Designing a nanobody against Shufflon protein B

The site on Shufflon protein B, from Enterobacteriaceae, posed a problem of mixed chemistry. Aromatic side chains lay among small residues, backbone groups and charges of both signs, so a binder had to cover greasy rings while accommodating their polar neighbours. All structures and outcomes described here were predicted by computation, and none was measured.

Target sequence: MLTSKEAKNNANNHSLQACQSGTWRKVGSGELQIATAQATGWRFPGATATCPTGKRVTGGGGICTSRTGYIWLTRSFPSANNSWSAACDTTEDQNGSITVYAICQ

Starting nanobody: EVQLVESGGGLVQPGGSLRLSCVGSGRTSSVESYGWYRQAPGQEPEFLARIFKDGTTYYADSVKGRFTISRDLAKSTVYLQMDYLKPEDTAVYYCNARDGRTFEQAWGQGTQVTVSS

Predicted complex (target, then binder):
Amino acid sequence: MLTSKEAKNNANNHSLQACQSGTWRKVGSGELQIATAQATGWRFPGATATCPTGKRVTGGGGICTSRTGYIWLTRSFPSANNSWSAACDTTEDQNGSITVYAICQ
Amino acid sequence: EVQLVESGGGLVQPGGSLRLSCVGSGRTSSVESYGWYRQAPGQEPEFLARIFKDGTTYYADSVKGRFTISRDLAKSTVYLQMDYLKPEDTAVYYCNARDGRTFEQAWGQGTQVTVSS
């Protein structure tokens, strides 16, 4: 068992593994799954996409849309170990929409 | 986990004024902004105003110049001053709080404003 100096291939499937707390774990090898969330609201729509039970967020993003097209992503961040949050802004007196994506593994 | 209670609604004549209050309790430290919305019967909810922690405010064009949002941080209270009221301002007015990390929203129960012509 490695104590933390480096990761080694410990399995005959050519996956990378590392020892953590006395247990070998796969490194970067889970099935990717994308969770989404949507919201609509005046100027500042925001939402949180949450990964399925047992998966962790490894990345994320969002898409902002509006009738005028003058809308942009202002925040995009992991809001928990298993969730991604994002929000939009616009300078127009209009509703906007956001779709948030959490990349889960 | 954030509870909001609106007050200050009532009956007012056209041209009159009202000040609505929204008292927040619970985990208000995570709230990034407070807003006011209204909904008239048979209509979709309408955004009116929002105030952020840094004091920045935003208004819908329909109420700019007539409505003012403000807050008292020590009292955990947000206000909506409504001036030059018109019959079309008749609605149930709702306070809203939005979490800064999850964007979850809490809503009050609403307070009725009636502008009688």
């Amino acid at each position: 068992m490695l104590t933390s100096k480096e990761a080694k291939n410990n399995a005959n499937n050519h996956s990378l593994q590392a020892c953590q707390s006395g247990t070998w774990r796969k490194v970067g090898s889970g099935e990717l799954q994308i969770a989404t969330a949507q919201a609509t609201g005046w100027r500042f729509p925001g939402a949180t996409a949450t990964c399925p039970t047992g998966k962790r967020v490894t990345g994320g993003g969002g898409i902002c849309t509006s009738r005028t097209g003058y809308i942009w992503l202002t925040r995009s961040f992991p809001s928990a170990n298993n969730s991604w949050s994002a929000a939009c802004d616009t300078t127009e007196d209009q509703n906007g929409s956001i779709t948030v994506y959490a990349i889960c593994q | 986990e954030v509870q909001l209670v609106e007050s200050g609604g009532g009956l007012v004549q056209p041209g009159g004024s009202l000040r609505l209050s929204c008292v927040g309790s619970g985990r208000t430290s995570s709230v990034e902004s407070y807003g006011w919305y209204r909904q008239a019967p048979g209509q979709e909810p309408e955004f009116l105003a929002r105030i952020f922690k840094d004091g920045t405010t935003y208004y819908a064009d329909s109420v700019k110049g007539r409505f003012t949002i403000s807050r008292d941080l020590a009292k955990s209270t947000v206000y909506l001053q409504m001036d030059y009221l018109k019959p079309e301002d008749t609605a149930v007015y709702y306070c809203n709080a939005r979490d800064g990390r999850t964007f979850e929203q809490a809503w009050g129960q609403g307070t009725q404003v009636t502008v009688s012509s």

Numbering runs sequentially along each chain, not by an antibody scheme. At the start, binder Phe47, Phe52 and Tyr58 covered the target's Trp42 to Phe44 segment, while Phe103 in CDR3 lay against the strands around target Arg75 and Ala87. Each round altered the template, meaning the best design up to that point, and was compared with it.

Round 1. Arg50Trp, in CDR2, outperformed the starting design in silico. The arginine had only grazed target Phe44, whereas the tryptophan packed against both Trp42 and Phe44. A broad indole probably suited these rings better than a flexible, charged chain. The variant became the template.

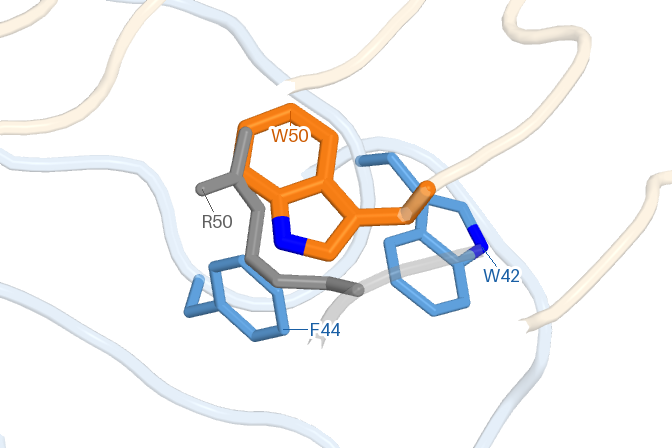
Arg50Trp beside target Trp42 and Phe44, with the old side chain in gray, the new one in orange and target residues in blue. In every panel, a dashed line is a polar contact in that particular model; a bond that most other predictions lack is treated as absent in the text.

Round 2. With Tyr58His/Glu104Asp, predicted affinity was higher. In CDR2, His58 kept the tyrosine's contact with target Trp42 and added packing and a hydrogen bond to Asp93. In CDR3, Glu104 had merely brushed target Gly46 and Thr48, but the shorter Asp104 rested on Ala47 and hydrogen-bonded to both the backbone and side chain of Thr48. Binder Gln105 also gained a bond to the target's Thr40 backbone. Either replacement could have supplied the benefit, and both were kept.

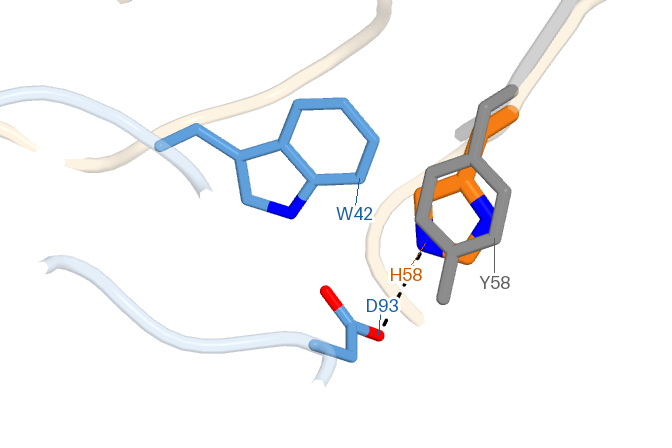
Tyr58His with target Trp42 and Asp93.

Round 3. Phe103Trp underperformed badly in silico. The CDR3 phenylalanine had fitted against target Phe44, Arg75 and Ala87, and with tryptophan no reliable binding pose emerged. The larger ring system may not have fitted that space.

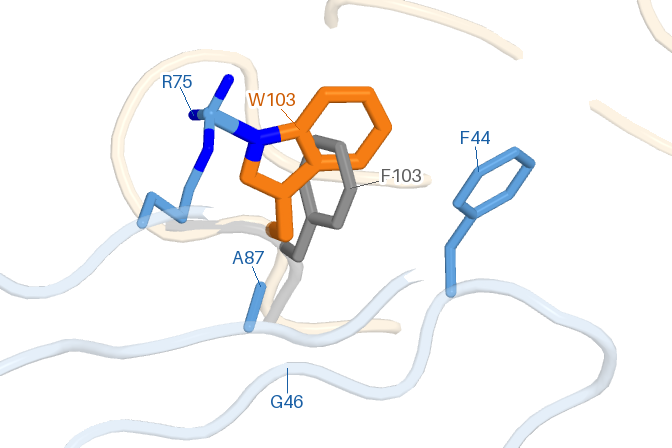
Phe103Trp among target Phe44, Gly46, Arg75 and Ala87.

Round 4. Arg98Tyr gave a much lower predicted affinity. This CDR3 arginine had lain against target Phe44, and the variant could not be placed with confidence. A rigid ring was apparently no substitute for a long, positively charged side chain.

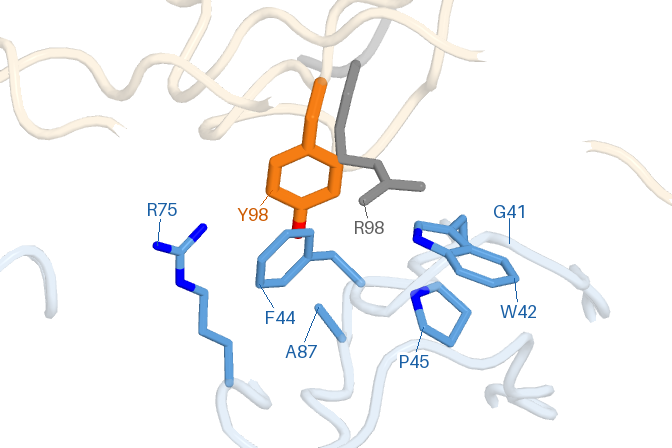
Arg98Tyr near target Trp42, Phe44, Pro45 and Arg75.

Round 5. Phe52Tyr, in CDR2, underperformed the template in silico by a wide margin. Phenylalanine had packed on target Trp42 and Phe44, but tyrosine scarcely reached Phe44, and binder His58 lost its packing against Trp42 and Asp93. The added hydroxyl seemingly disturbed a close fit among the rings.

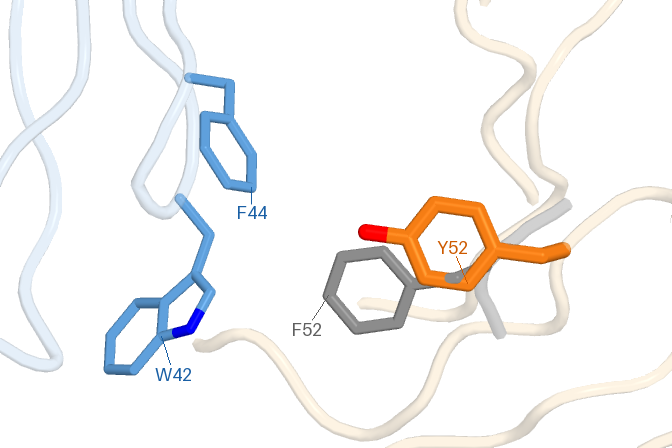
Phe52Tyr beside target Trp42 and Phe44.

Round 6. Predicted affinity rose with Glu32Asp/Asp99Leu, in CDR1 and CDR3 respectively. Neither position touched the target steadily before or after, although Glu32 had formed a salt bridge with target Arg75 in the starting design. Binder Gln105 lost its bond to target Thr40. The contacts did not explain the gain, and both replacements entered the template.

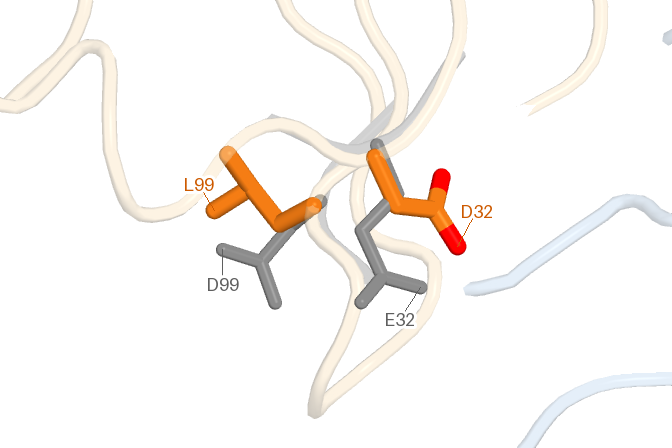
Glu32Asp/Asp99Leu, with no target residue close enough to be drawn.

Round 7. Phe52Trp/Asp104Ala underperformed in silico. Trp52 still covered target Trp42 and Phe44, and Ala104 still touched Ala47, but the hydrogen bonds to Thr48 were gone. Binder Tyr37 gained contact with target Gly41, while binder Phe103 lost contact with Phe44. The missing bonds were a plausible cause, though the bulkier ring may have contributed.

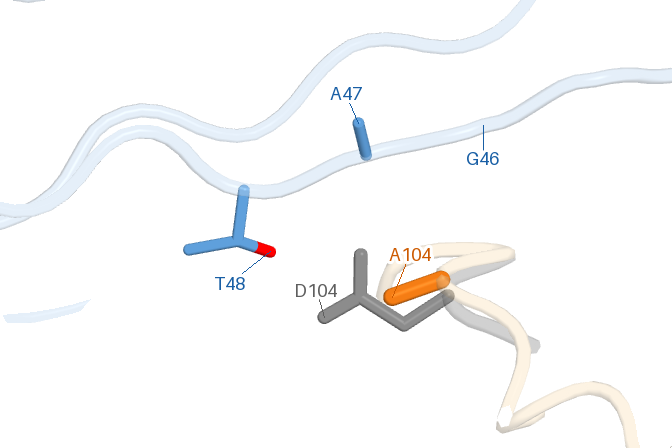
Asp104Ala with target Gly46, Ala47 and Thr48.

Round 8. Arg101Pro, in CDR3, left predicted affinity about the same. Proline preserved the main-chain hydrogen bond to target Arg75 and the packing on Phe77. It gave up the arginine's packing and hydrogen bond at Ser79, and binder Gly100 lost its own bond to Arg75. Those contacts appeared dispensable, unless proline's rigidity offset their loss. The template retained arginine.

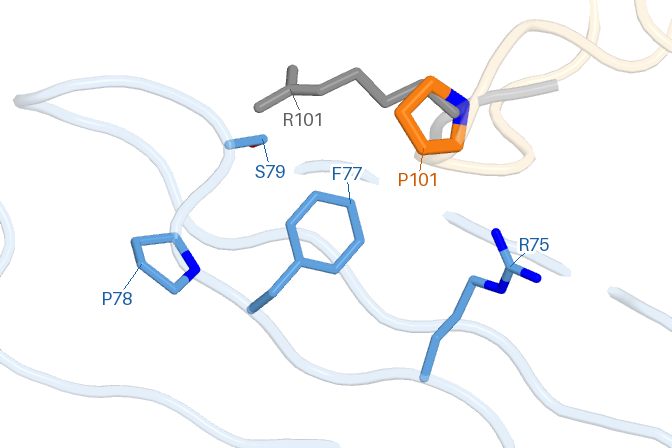
Arg101Pro near target Arg75, Phe77, Pro78 and Ser79.

Round 9. For Arg98Gln, predicted affinity was far lower, and no dependable pose was found. Glutamine is polar but shorter than arginine and uncharged, so it may have been unable to reproduce the contact with target Phe44.

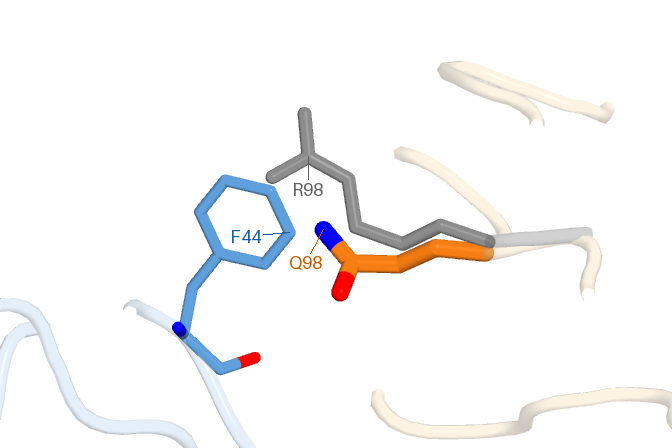
Arg98Gln, laid onto the template's pose, beside target Phe44.

Round 10. Phe52Gln/Gly100Ala strongly underperformed in silico. Gln52 made no lasting contact where phenylalanine had covered target Trp42 and Phe44, and binder His58 lost its hydrogen bond to Asp93. In CDR3, Ala100 kept the glycine's main-chain bond to target Arg75, and Gln105 regained its bond to Thr40. Lost aromatic packing seemed the likelier cause, but neither replacement was tested alone.

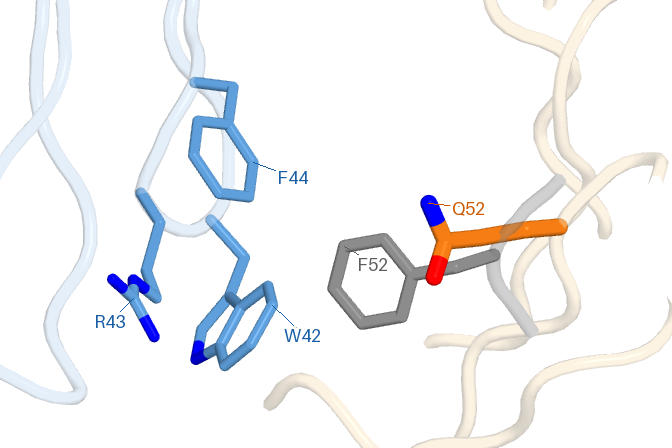
Phe52Gln with target Trp42, Arg43 and Phe44.

Round 11. Arg98Met/Thr102Asp sharply lowered predicted affinity. Arg98 had packed on target Phe44 and its CDR3 neighbour Thr102 on Ser85, but the variant had no credible pose. Methionine removed a positive charge and aspartate added a negative one, and their effects could not be separated.

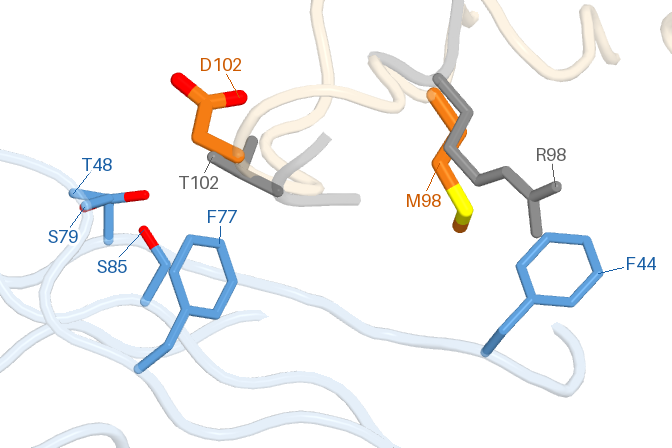
Arg98Met/Thr102Asp, laid onto the template's pose, near target Phe44, Thr48, Phe77, Ser79 and Ser85.

Round 12. Arg101Gly/Asp104Leu fell far below the template in predicted affinity. Gly101 kept only the main-chain bond to target Arg75, losing Phe77 and Ser79. Leu104 lay against Phe77 and Ser85 instead of Ala47 and Thr48. Binder Gly100, Thr102 and Phe103 also lost contacts, with Arg75, Ser85 and Phe44 respectively, suggesting that a more flexible loop without its polar anchor had shifted.

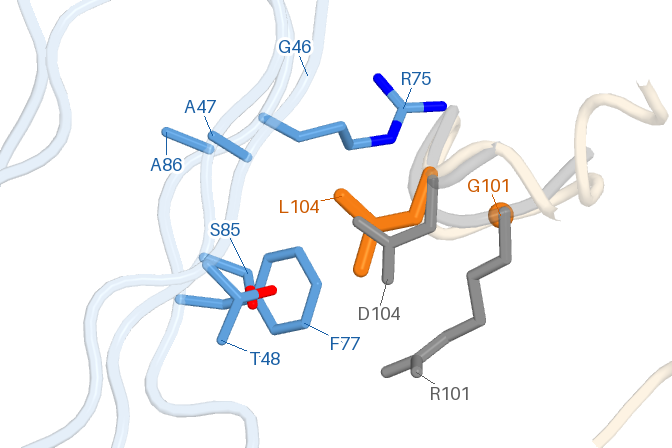
Arg101Gly/Asp104Leu, with the old binder laid onto the new pose, near target Ala47, Thr48, Arg75, Phe77 and Ser85.

Round 13. In silico, Phe52Tyr/Asp104Trp underperformed heavily and yielded no trustworthy pose. Tyr52 had already been costly alone beside target Trp42 and Phe44. Trp104, which lacked the carboxylate that had bonded to target Thr48, may have added to the damage.

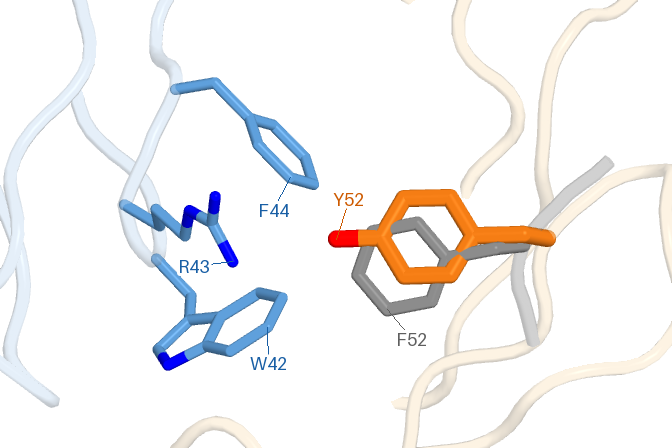
Phe52Tyr, laid onto the template's pose, with target Trp42, Arg43 and Phe44.

Round 14. Predicted affinity was much lower for Phe52Asn/Thr102Val, whose placement remained uncertain. Asparagine offered no ring for target Trp42 and Phe44, while valine kept threonine's shape but removed a hydroxyl near target Ser85. Earlier rounds cast suspicion on position 52 without clearing the valine.

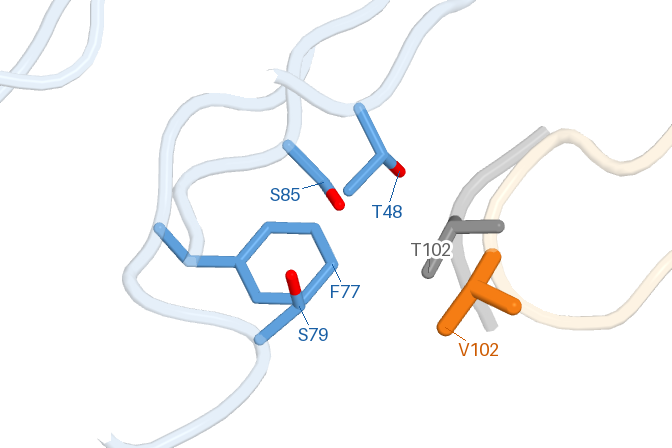
Thr102Val among target Thr48, Phe77, Ser79 and Ser85.

Round 15. Arg98Ser greatly underperformed in silico, leaving no convincing pose. Serine was probably too short to reach target Phe44. With aromatic, amide and small replacements all faring poorly, arginine's combination of length and charge seemed important, whether for that contact or for shaping CDR3.

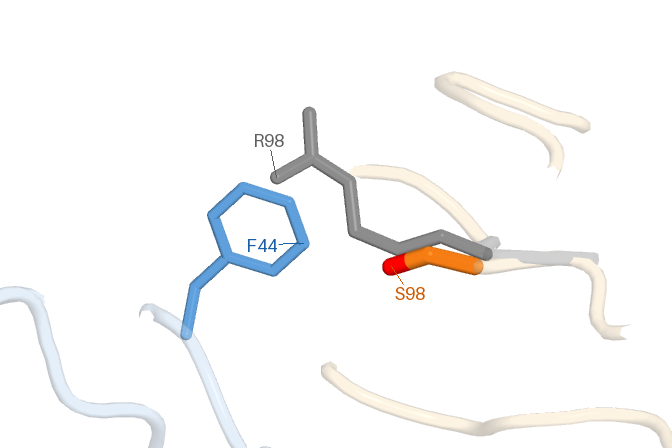
Arg98Ser, laid onto the template's pose, beside target Phe44.

Round 16. Trp50Arg/Asp104Glu brought a steep fall in predicted affinity, with no reliable pose. It restored two starting residues, removing the indole that had covered target Trp42 and Phe44 and lengthening the acid that had bonded to Thr48. The result agreed with rounds 1 and 2 but did not apportion the loss.

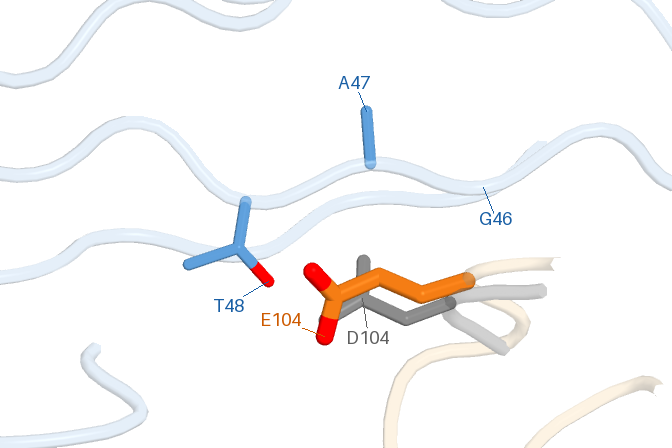
Asp104Glu with target Gly46, Ala47 and Thr48.

Round 17. Thr102Tyr on its own had a far lower predicted affinity. Threonine had sat against target Ser85, and the tyrosine variant could not be positioned confidently. There may have been too little room for a ring.

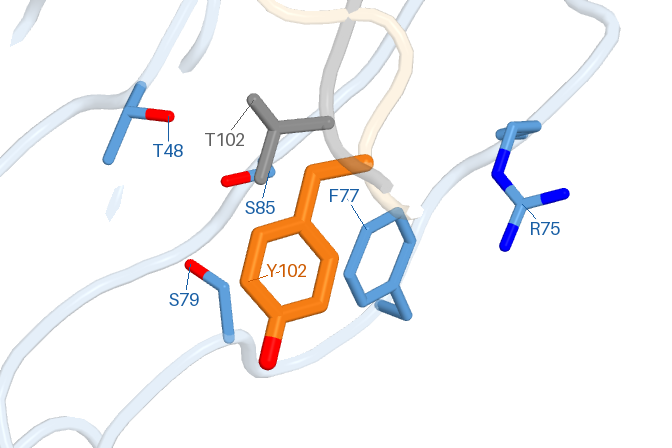
Thr102Tyr near target Thr48, Arg75, Phe77, Ser79 and Ser85.

Round 18. Asp104Tyr underperformed severely in silico and produced no dependable pose. Aspartate had rested on target Ala47 while bonding to Thr48, and a bulky phenol presumably could not match that short-range polar fit.

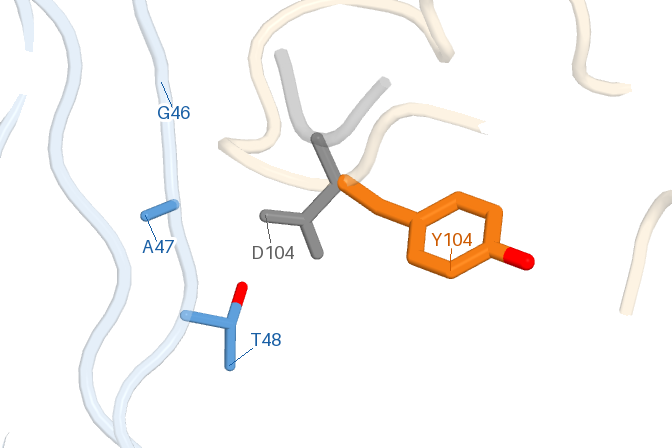
Asp104Tyr, laid onto the template's pose, with target Gly46, Ala47 and Thr48.

The best design was the template from round 6, carrying Glu32Asp/Arg50Trp/Tyr58His/Asp99Leu/Glu104Asp. Its predicted affinity was far higher than that of the start, and its interface was modelled with confidence.

Final nanobody: EVQLVESGGGLVQPGGSLRLSCVGSGRTSSVDSYGWYRQAPGQEPEFLAWIFKDGTTHYADSVKGRFTISRDLAKSTVYLQMDYLKPEDTAVYYCNARLGRTFDQAWGQGTQVTVSS

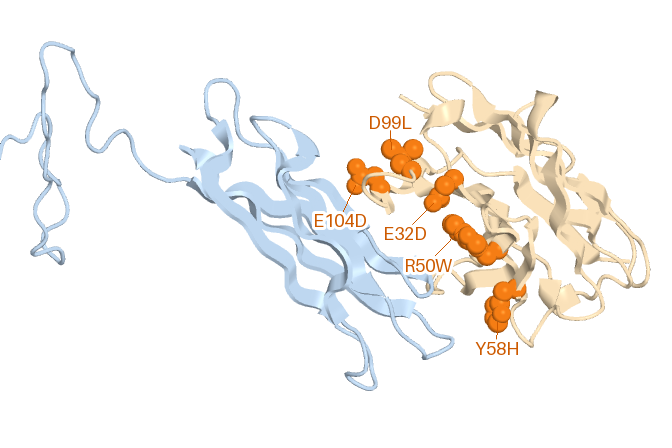
The whole final complex, with the target in pale blue, the binder in pale orange and side chains that differ from the start as orange spheres.

The predictions favored an aromatic cover for target Trp42 and Phe44, built from binder Trp50 and Phe52, with framework Tyr37 and Phe47 also meeting Trp42. In CDR3 they favored arginine at 98 against Phe44, phenylalanine at 103 against Phe44, Arg75 and Ala87, and a compact threonine at 102 against Ser85. Hydrogen bonding came notably from histidine at 58, facing target Asp93, and a short acid at 104, facing Thr48, although these two were only introduced together. Position 101 tolerated proline, and the benefit from Asp32 and Leu99 remained unexplained.

The predictions argued against replacing Arg98, adding polarity at 52, enlarging 102 or 103, or exchanging Asp104 for a bulky or nonpolar residue. Overall, they favored closely fitted rings on the target's aromatic patch, with well-placed hydrogen-bonding groups beside them.